Fitting an antibody to prefoldin subunit alpha, one step at a time

The target is prefoldin subunit alpha, part of a chaperone complex that passes unfolded proteins to a chaperonin. The binder is an antibody Fv, a heavy and a light variable domain.

Target, prefoldin subunit alpha: MSYSLYQFNGFGELLKYLDSQIESLQKTLEQLEQRYEAVKVRAEKMREIERVLEELMGEKLSPLNEVDYMGLKLVINARAIDELAVLEETIESQRDILDSLVNVRDAIQKLSEHLQGYDGIPILVQLVNGVPVRILLKETE

Starting design, heavy chain and then light chain: VH: EVQLQQSGAELVKPGASVKLSCTASGFTSTDYKFHWVKQRPEQGLEWIGRILTFNGYTKYDPKFQGKATITADTSSNAAYLQLSSLTSEDTAVYFCARGDSKSAYWGQGTLVTVSS VL: DIVLTQSPASLAVSLGQRATISCRASESALYYGFIYLHWYQQKPGQPPKLLIYRADYLESGIPTRFSGSGSRTDFTLTINPVEADDVATYYCQQSVRGLSAFGGGTKLEIK

Backbone model:
């Protein structure tokens, strides 16, 4: 979990920042999906071979060669299916962040339409994993 | 080892509210999703919703909009299900589950009984 | 709204025979290259237990007599050969775009 505290000069600057982050994340997801598809082809081929061998040998092949070193997981001789599992987890997490960003961005857009007196006034925004969770609106006299 | 510990059975009156808890241990990441699933006596599984623990973002099945509220506490690695305006239709076992797109880890369930 | 239709609602199969359970999704389970369709086993008084994930991947510790197949909207769980320990209710689940749904369940009994 990663906390950040940024200052923006009004809601306009915040929305511009969020739109940039959304675009960047969409691009990252496209690249991850392309990698996933390429790895999936190799994984399906290897899985078919593994099924045949497991039938011939009468036992399950070891599906994961992973060791834990001080909380760091090391996957030894990683196979296409091991890479696929990690890609799926990564993509799912990034999709959840993107969905959250889009939802929060739209809420902030609506809020800004009702708080036009804050244009150009500094606001503090707390983000968790890059998603706004708290906006500090300074007192006005 | 990974475990999900759910709070104990609840006996509540119609119209009341109840808050159920689910605490995770043995996980290496606090960014896991918590899912809540309802199962009425001798009925199927119904997905209620899920929460992302890192930002509190929730999604619900439309059927449970207004009935269920899911929250989380990242410091205790826990998720909560609050059910409001209870009726006899809310009598069920409520499971929490955790995992990415698949629910590999399940709690033992919490029985909620709504009786007059 | 995701709707999953399982068939049959109940199934009686002799020991050693094949059981076939179908799940049809109202929306494609394919989302950005991934198939988000999973199968669970539930015995009375127990939480569900994951059997098959992403349509055809066998969860660790699950016997190879369980298998899954299918694509997009049409999915099948196969148990072959059926053993006495397989008496349970089986559910499919789809999760797409942060939303999830379960099928209505299929109760498996031994003849």

Residues are numbered straight along each chain, not by an antibody scheme. A mutation is written as old residue, position, new residue. The structures and the binding outcomes here are all computed by a model; nothing has been measured. For the starting design, the model does not settle on a way for the antibody to sit on the target, so its contacts cannot be described. Each step changes the parent sequence, meaning the best design so far.

1. What does heavy S101I do? Position 101 is in CDR-H3, the central loop of the heavy chain. Serine is small and polar, isoleucine larger and greasy. With no settled pose, nothing can be said of what S101 touches.

Result: the mutant is predicted to bind more tightly, and I101 joins the parent sequence. The model now offers a pose to read, in which I101 only grazes the target's E92. The extra greasy bulk may help, but so light a contact explains little.

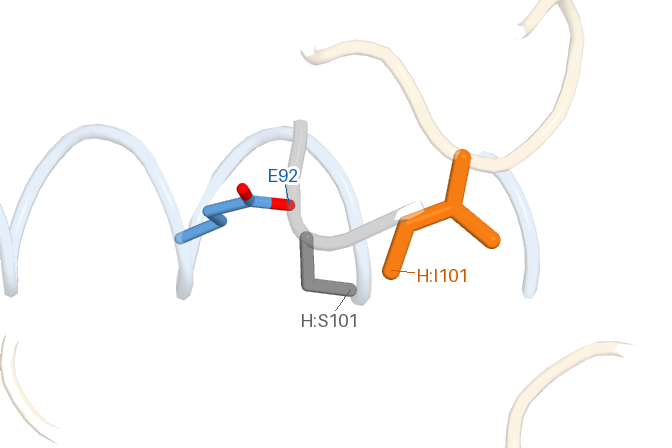
Heavy S101I in close-up, with the old serine gray, the new isoleucine orange and the target's E92 blue, the old binder being laid onto the new pose. Throughout, dashed lines are the polar contacts of just the one model drawn; the discussion ignores those that don't recur across predictions.

2. How does heavy F54H fare? F54, in CDR-H2, packs against I97 on a target helix. Histidine keeps an aromatic ring but is smaller and more polar.

Result: F54H is predicted to bind far more weakly, and the parent sequence keeps F54. No reliable pose remains, so there are no new contacts to compare. A likely reason is that histidine is a poorer partner for greasy I97.

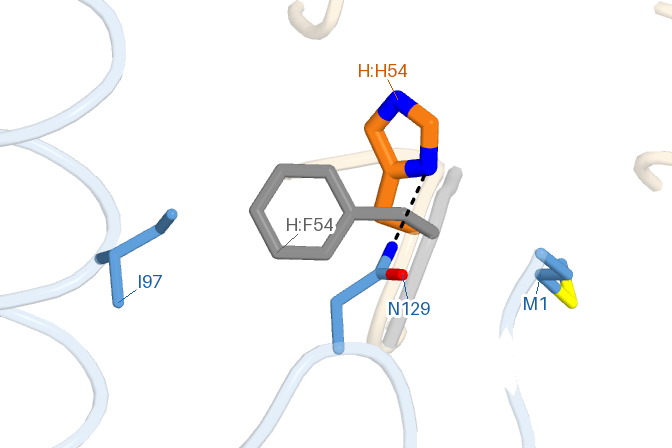
Heavy F54H in close-up, with the target's M1, I97 and N129.

3. What follows from two heavy-chain mutations together, T28N in CDR-H1 and L52M in CDR-H2? T28 has no lasting contact with the target, while L52 packs against the target's D96.

Result: the pair is predicted to bind more weakly, and neither mutation is kept. The model loses its grip on the pose, so the contacts do not show why. Nor can the loss be assigned to one mutation, since they are made together.

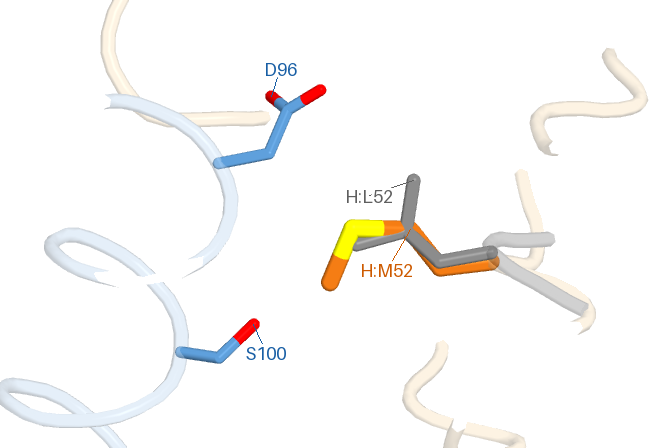
Heavy L52M in close-up, with the target's D96 and S100.

4. Can heavy F54P and light F34Y work together? Heavy F54 packs against the target's I97. Light F34, in CDR-L1, packs against the target's Y36, I91 and R95. Proline removes an aromatic ring; tyrosine keeps one and adds a hydroxyl.

Result: the double mutant is predicted to bind far more weakly, so both phenylalanines stay. Again no dependable pose emerges. Losing the ring at heavy 54 may contribute, but the share due to light F34Y is unknown.

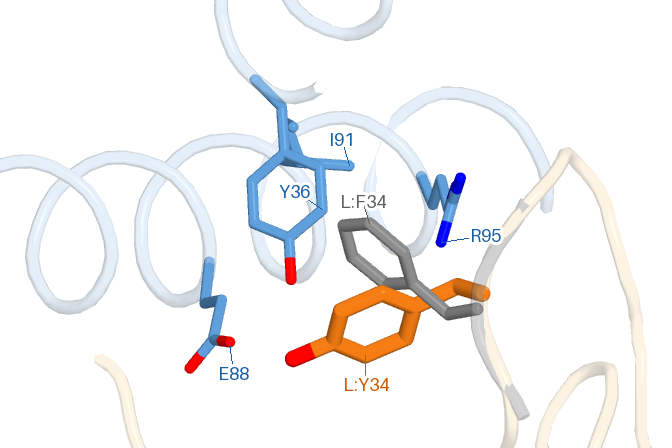
Light F34Y in close-up, laid onto the earlier design's pose, with the target's Y36, E88, I91 and R95.

5. What happens with light Y31E? Y31, in CDR-L1, lightly brushes the target's R95 and D99. The mutation swaps an aromatic side chain for a negatively charged one.

Result: predicted binding is about the same, and the parent sequence keeps Y31. E31 forms a salt bridge with the target's R95, but the whole pose shifts. Heavy R50 and K59 gain salt bridges with the target's D99, and heavy F54 packs against V131. In exchange, heavy Y32 loses its packing on S93 and both its packing and its hydrogen bond with D96. These gains and losses may roughly cancel.

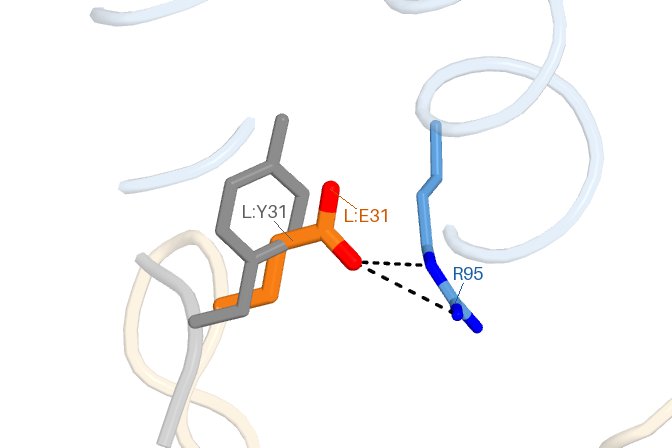
Light Y31E in close-up, the old binder laid onto the new pose, with the target's R95.

6. Does light V96T matter? V96 is in CDR-L3 and has no lasting contact with the target. Threonine is similar in size but more polar.

Result: predicted binding is essentially unchanged, and V96 stays. T96 has no lasting contact either, which may be why the swap has so little effect.

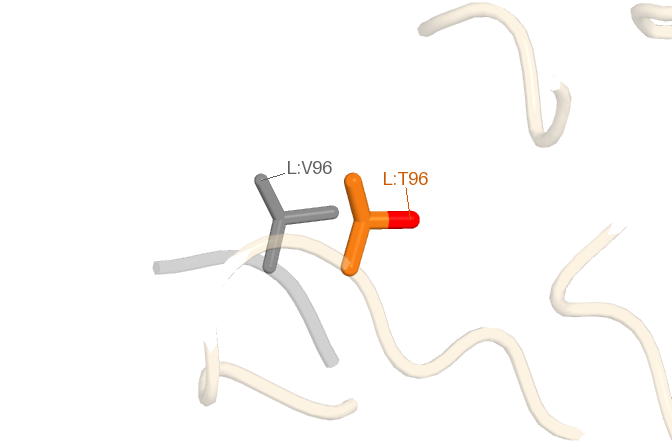
Light V96T in close-up, with no target residue close enough to be drawn.

7. What does heavy L52V do by itself? L52 packs against the target's D96. Valine is also greasy, but smaller.

Result: L52V is predicted to bind far more weakly, and L52 stays. The pose is no longer reliable, so the cause cannot be seen directly. Valine may simply be too small to fill the space leucine occupies.

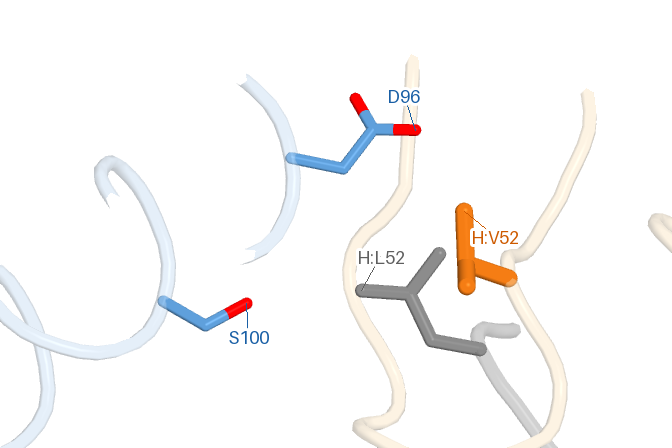
Heavy L52V in close-up, with the target's D96 and S100.

8. Is the hydroxyl of light Y32 needed? Light Y32F removes it and keeps the ring. In the parent sequence, Y32 packs against the target's R95, and its backbone hydrogen-bonds to the same residue.

Result: there is no real change in predicted binding, and the parent sequence keeps Y32. F32 retains both contacts, which suggests that the hydroxyl adds little here. Elsewhere, heavy F54 now packs against the target's M1, and heavy K59 forms a salt bridge with D99, without a clear benefit.

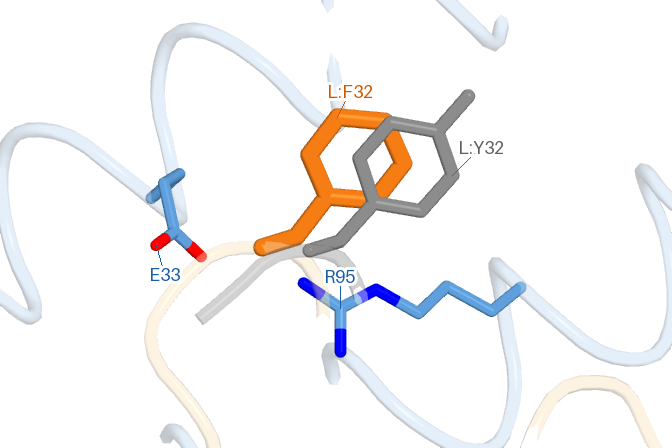
Light Y32F in close-up, with the target's E33 and R95.

9. How does heavy F54N compare with its parent? F54 packs against the target's I97; asparagine is smaller, polar and not aromatic.

Result: this mutant is predicted to bind more weakly, and F54 remains. No trustworthy pose is left to inspect. The outcome fits a need for a large greasy side chain facing I97.

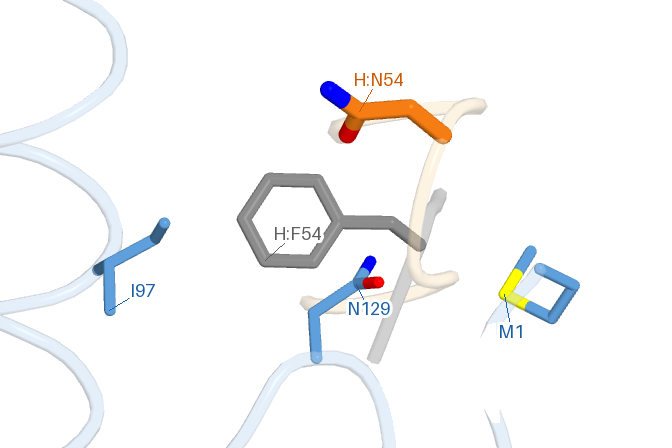
Heavy F54N in close-up, with the target's M1, I97 and N129.

10. What do light L30Y and light Y36D do as a pair? Both are in CDR-L1. L30 has no lasting contact with the target, while Y36 hydrogen-bonds to the target's R95.

Result: the pair is predicted to bind more tightly, and both mutations enter the parent sequence. Y30 hydrogen-bonds to the target's E33, and D36 forms a salt bridge with R95. Nearby, the light Y31 backbone hydrogen-bonds to R95, light Y32 packs against L29 and light F34 against E88, while light R54 loses its packing on E88. Opposite charges at D36 and R95 probably help, but this step cannot divide the credit.

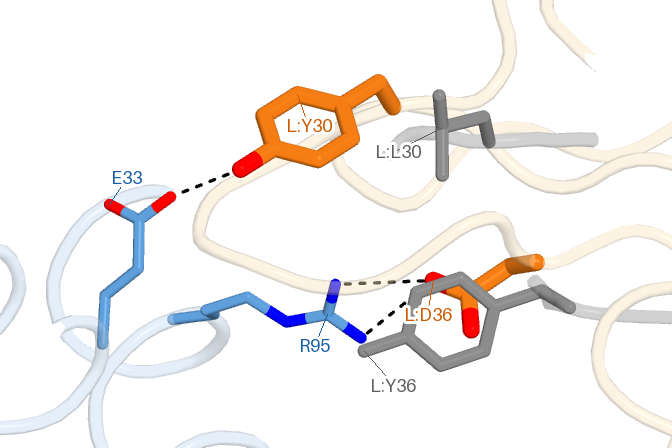
Light L30Y and Y36D in close-up, with the target's E33 and R95.

11. What changes with heavy D100T? D100, in CDR-H3, has no lasting contact with the target. Threonine replaces its negative charge with a small, neutral side chain.

Result: D100T is predicted to bind more tightly and is carried forward. T100 packs against the target's E92. Removing a negative charge near this acidic residue may ease repulsion.

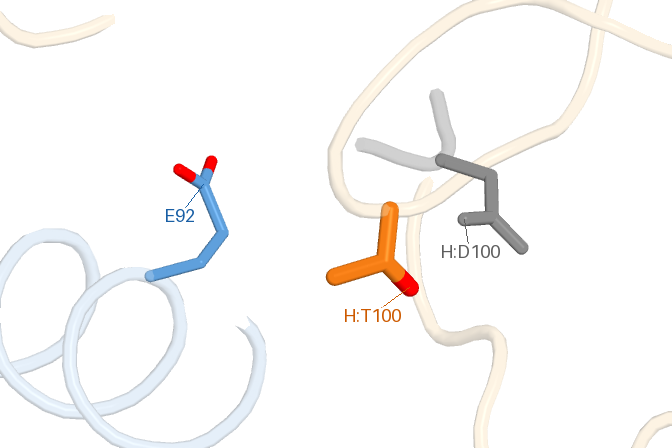
Heavy D100T in close-up, with the target's E92.

12. Can asparagine stand in for tyrosine in heavy Y32N? Y32, in CDR-H1, packs against the target's S93 and D96, and its side chain hydrogen-bonds to D96 and to the backbone of S93.

Result: Y32N is predicted to bind more weakly, and Y32 stays. N32 keeps the hydrogen bond to D96 but loses the other contacts. Heavy F54 gains packing on N129, and light Y57 a hydrogen bond to K40, yet these do not make up the difference. The smaller side chain probably cannot cover the same surface.

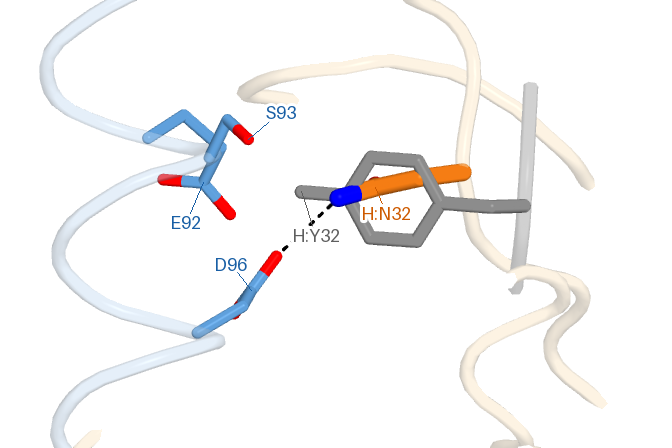
Heavy Y32N in close-up, with the target's E92, S93 and D96.

13. What if heavy L52R and heavy F54N are made together? L52 packs against the target's D96, and F54 against I97. The pair brings a positive charge to one position and a small polar group to the other.

Result: the double mutant is predicted to bind far more weakly, and both original residues stay. R52 still packs against D96 and adds a salt bridge with it. N54 loses I97 and merely skims M1, V128 and N129. Heavy Y57 gains packing on V133, but heavy Y32 loses its hydrogen bonds to D96 and the S93 backbone, along with its packing on D96. The new salt bridge evidently does not offset the losses, though the two mutations cannot be separated here.

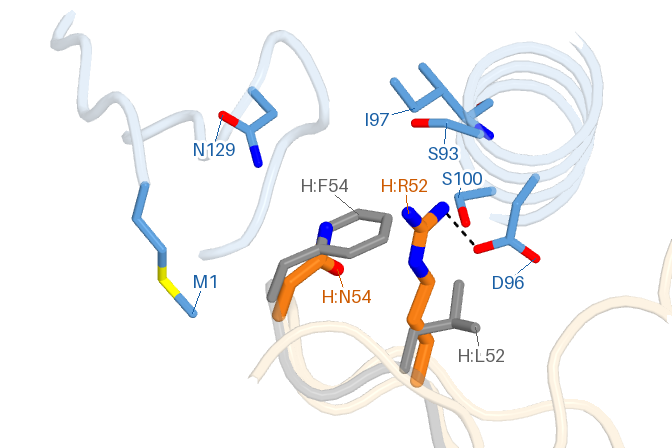
Heavy L52R and F54N in close-up, with the target's M1, S93, D96, I97, S100 and N129.

14. What does heavy G99L bring? G99, in CDR-H3, has no lasting contact with the target. Leucine gives this position a greasy side chain.

Result: G99L is predicted to bind more tightly and joins the parent sequence. L99 itself only skims the target's E92, and heavy T100 loses its packing there. Heavy K102, however, gains a salt bridge with E88. The benefit may therefore be indirect, though the contacts do not settle it.

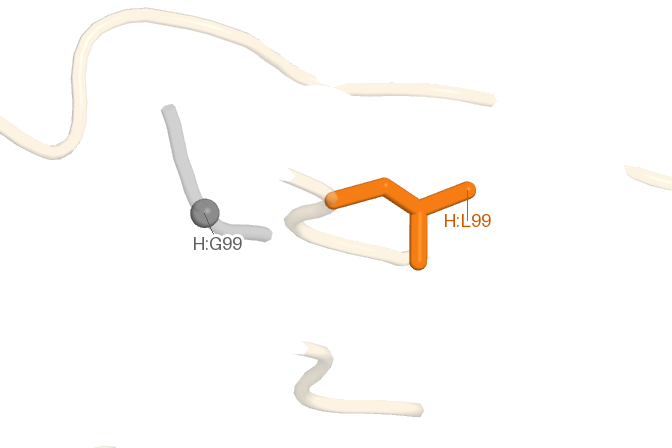
Heavy G99L in close-up, with no target residue close enough to be drawn.

15. Does light D36 need its charge? Light D36Q replaces aspartate, which forms a salt bridge with the target's R95, with a neutral, polar glutamine.

Result: D36Q is predicted to bind far more weakly, and D36 stays. Q36 has only a faint contact with R95. Heavy Y32 also loses its hydrogen bond to the E92 backbone, and heavy N55 its packing on V128. Losing the charge pair with R95 is the likeliest cause.

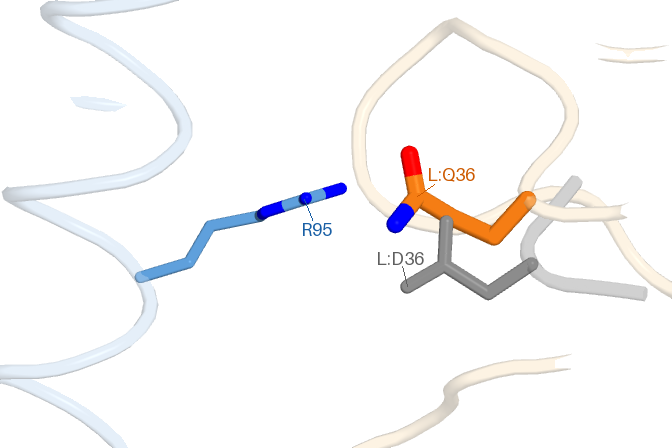
Light D36Q in close-up, with the target's R95.

The best design overall is the parent sequence from step 14, which carries heavy S101I, D100T and G99L with light L30Y and Y36D. It is predicted to bind far more tightly than the starting design, and the model is moderately confident in its interface.

Final design, heavy chain and then light chain: VH: EVQLQQSGAELVKPGASVKLSCTASGFTSTDYKFHWVKQRPEQGLEWIGRILTFNGYTKYDPKFQGKATITADTSSNAAYLQLSSLTSEDTAVYFCARLTIKSAYWGQGTLVTVSS VL: DIVLTQSPASLAVSLGQRATISCRASESAYYYGFIDLHWYQQKPGQPPKLLIYRADYLESGIPTRFSGSGSRTDFTLTINPVEADDVATYYCQQSVRGLSAFGGGTKLEIK

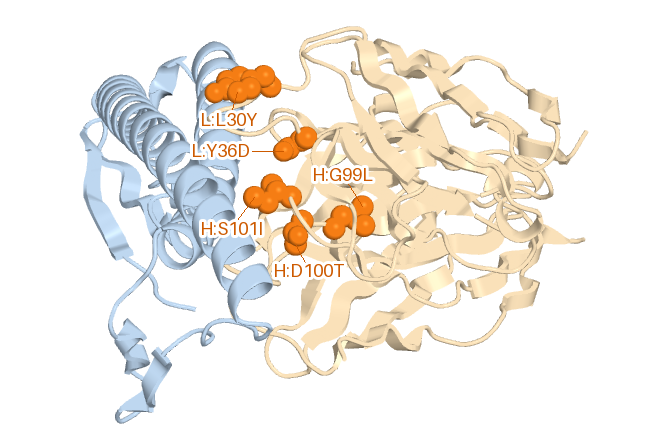
The whole final complex, with the target pale blue, the binder pale orange, and the side chains that differ from the start shown as orange spheres.

What this target wants from a binder

The predictions favor a binder that lies across the target's helices and matches both their greasy and their charged residues. At heavy 54, they favor phenylalanine against I97: histidine and asparagine each weaken predicted binding alone, and proline does so alongside another mutation. At heavy 52, leucine is preferred over the smaller valine; methionine and arginine also do worse, but only in combinations. Heavy 32 favors tyrosine, which is large enough to pack and can also hydrogen-bond.

In CDR-L1, the clearest preference is for a negative charge at light 36, facing R95. Tyrosine at light 30 may help through E33, but it has not been tested apart from Y36D. Light 31 and 32 tolerate the single changes tried, and light F34 packs well in the final model, though its own importance is untested.

In CDR-H3, the predictions favor isoleucine at 101, threonine rather than aspartate at 100, and leucine at 99. In the final model, I101 packs against E88 and E92, while heavy K33 and K102 and light R54 form salt bridges with the target's acidic residues. Those three positively charged residues are untested, but seem sensible to keep.

The things to avoid are small or polar replacements at heavy 54, a smaller residue at heavy 52, and loss of the charge at light 36. A new salt bridge is no guarantee of gain: light Y31E forms one without improving predicted binding, and the pair containing heavy L52R forms one and still does far worse.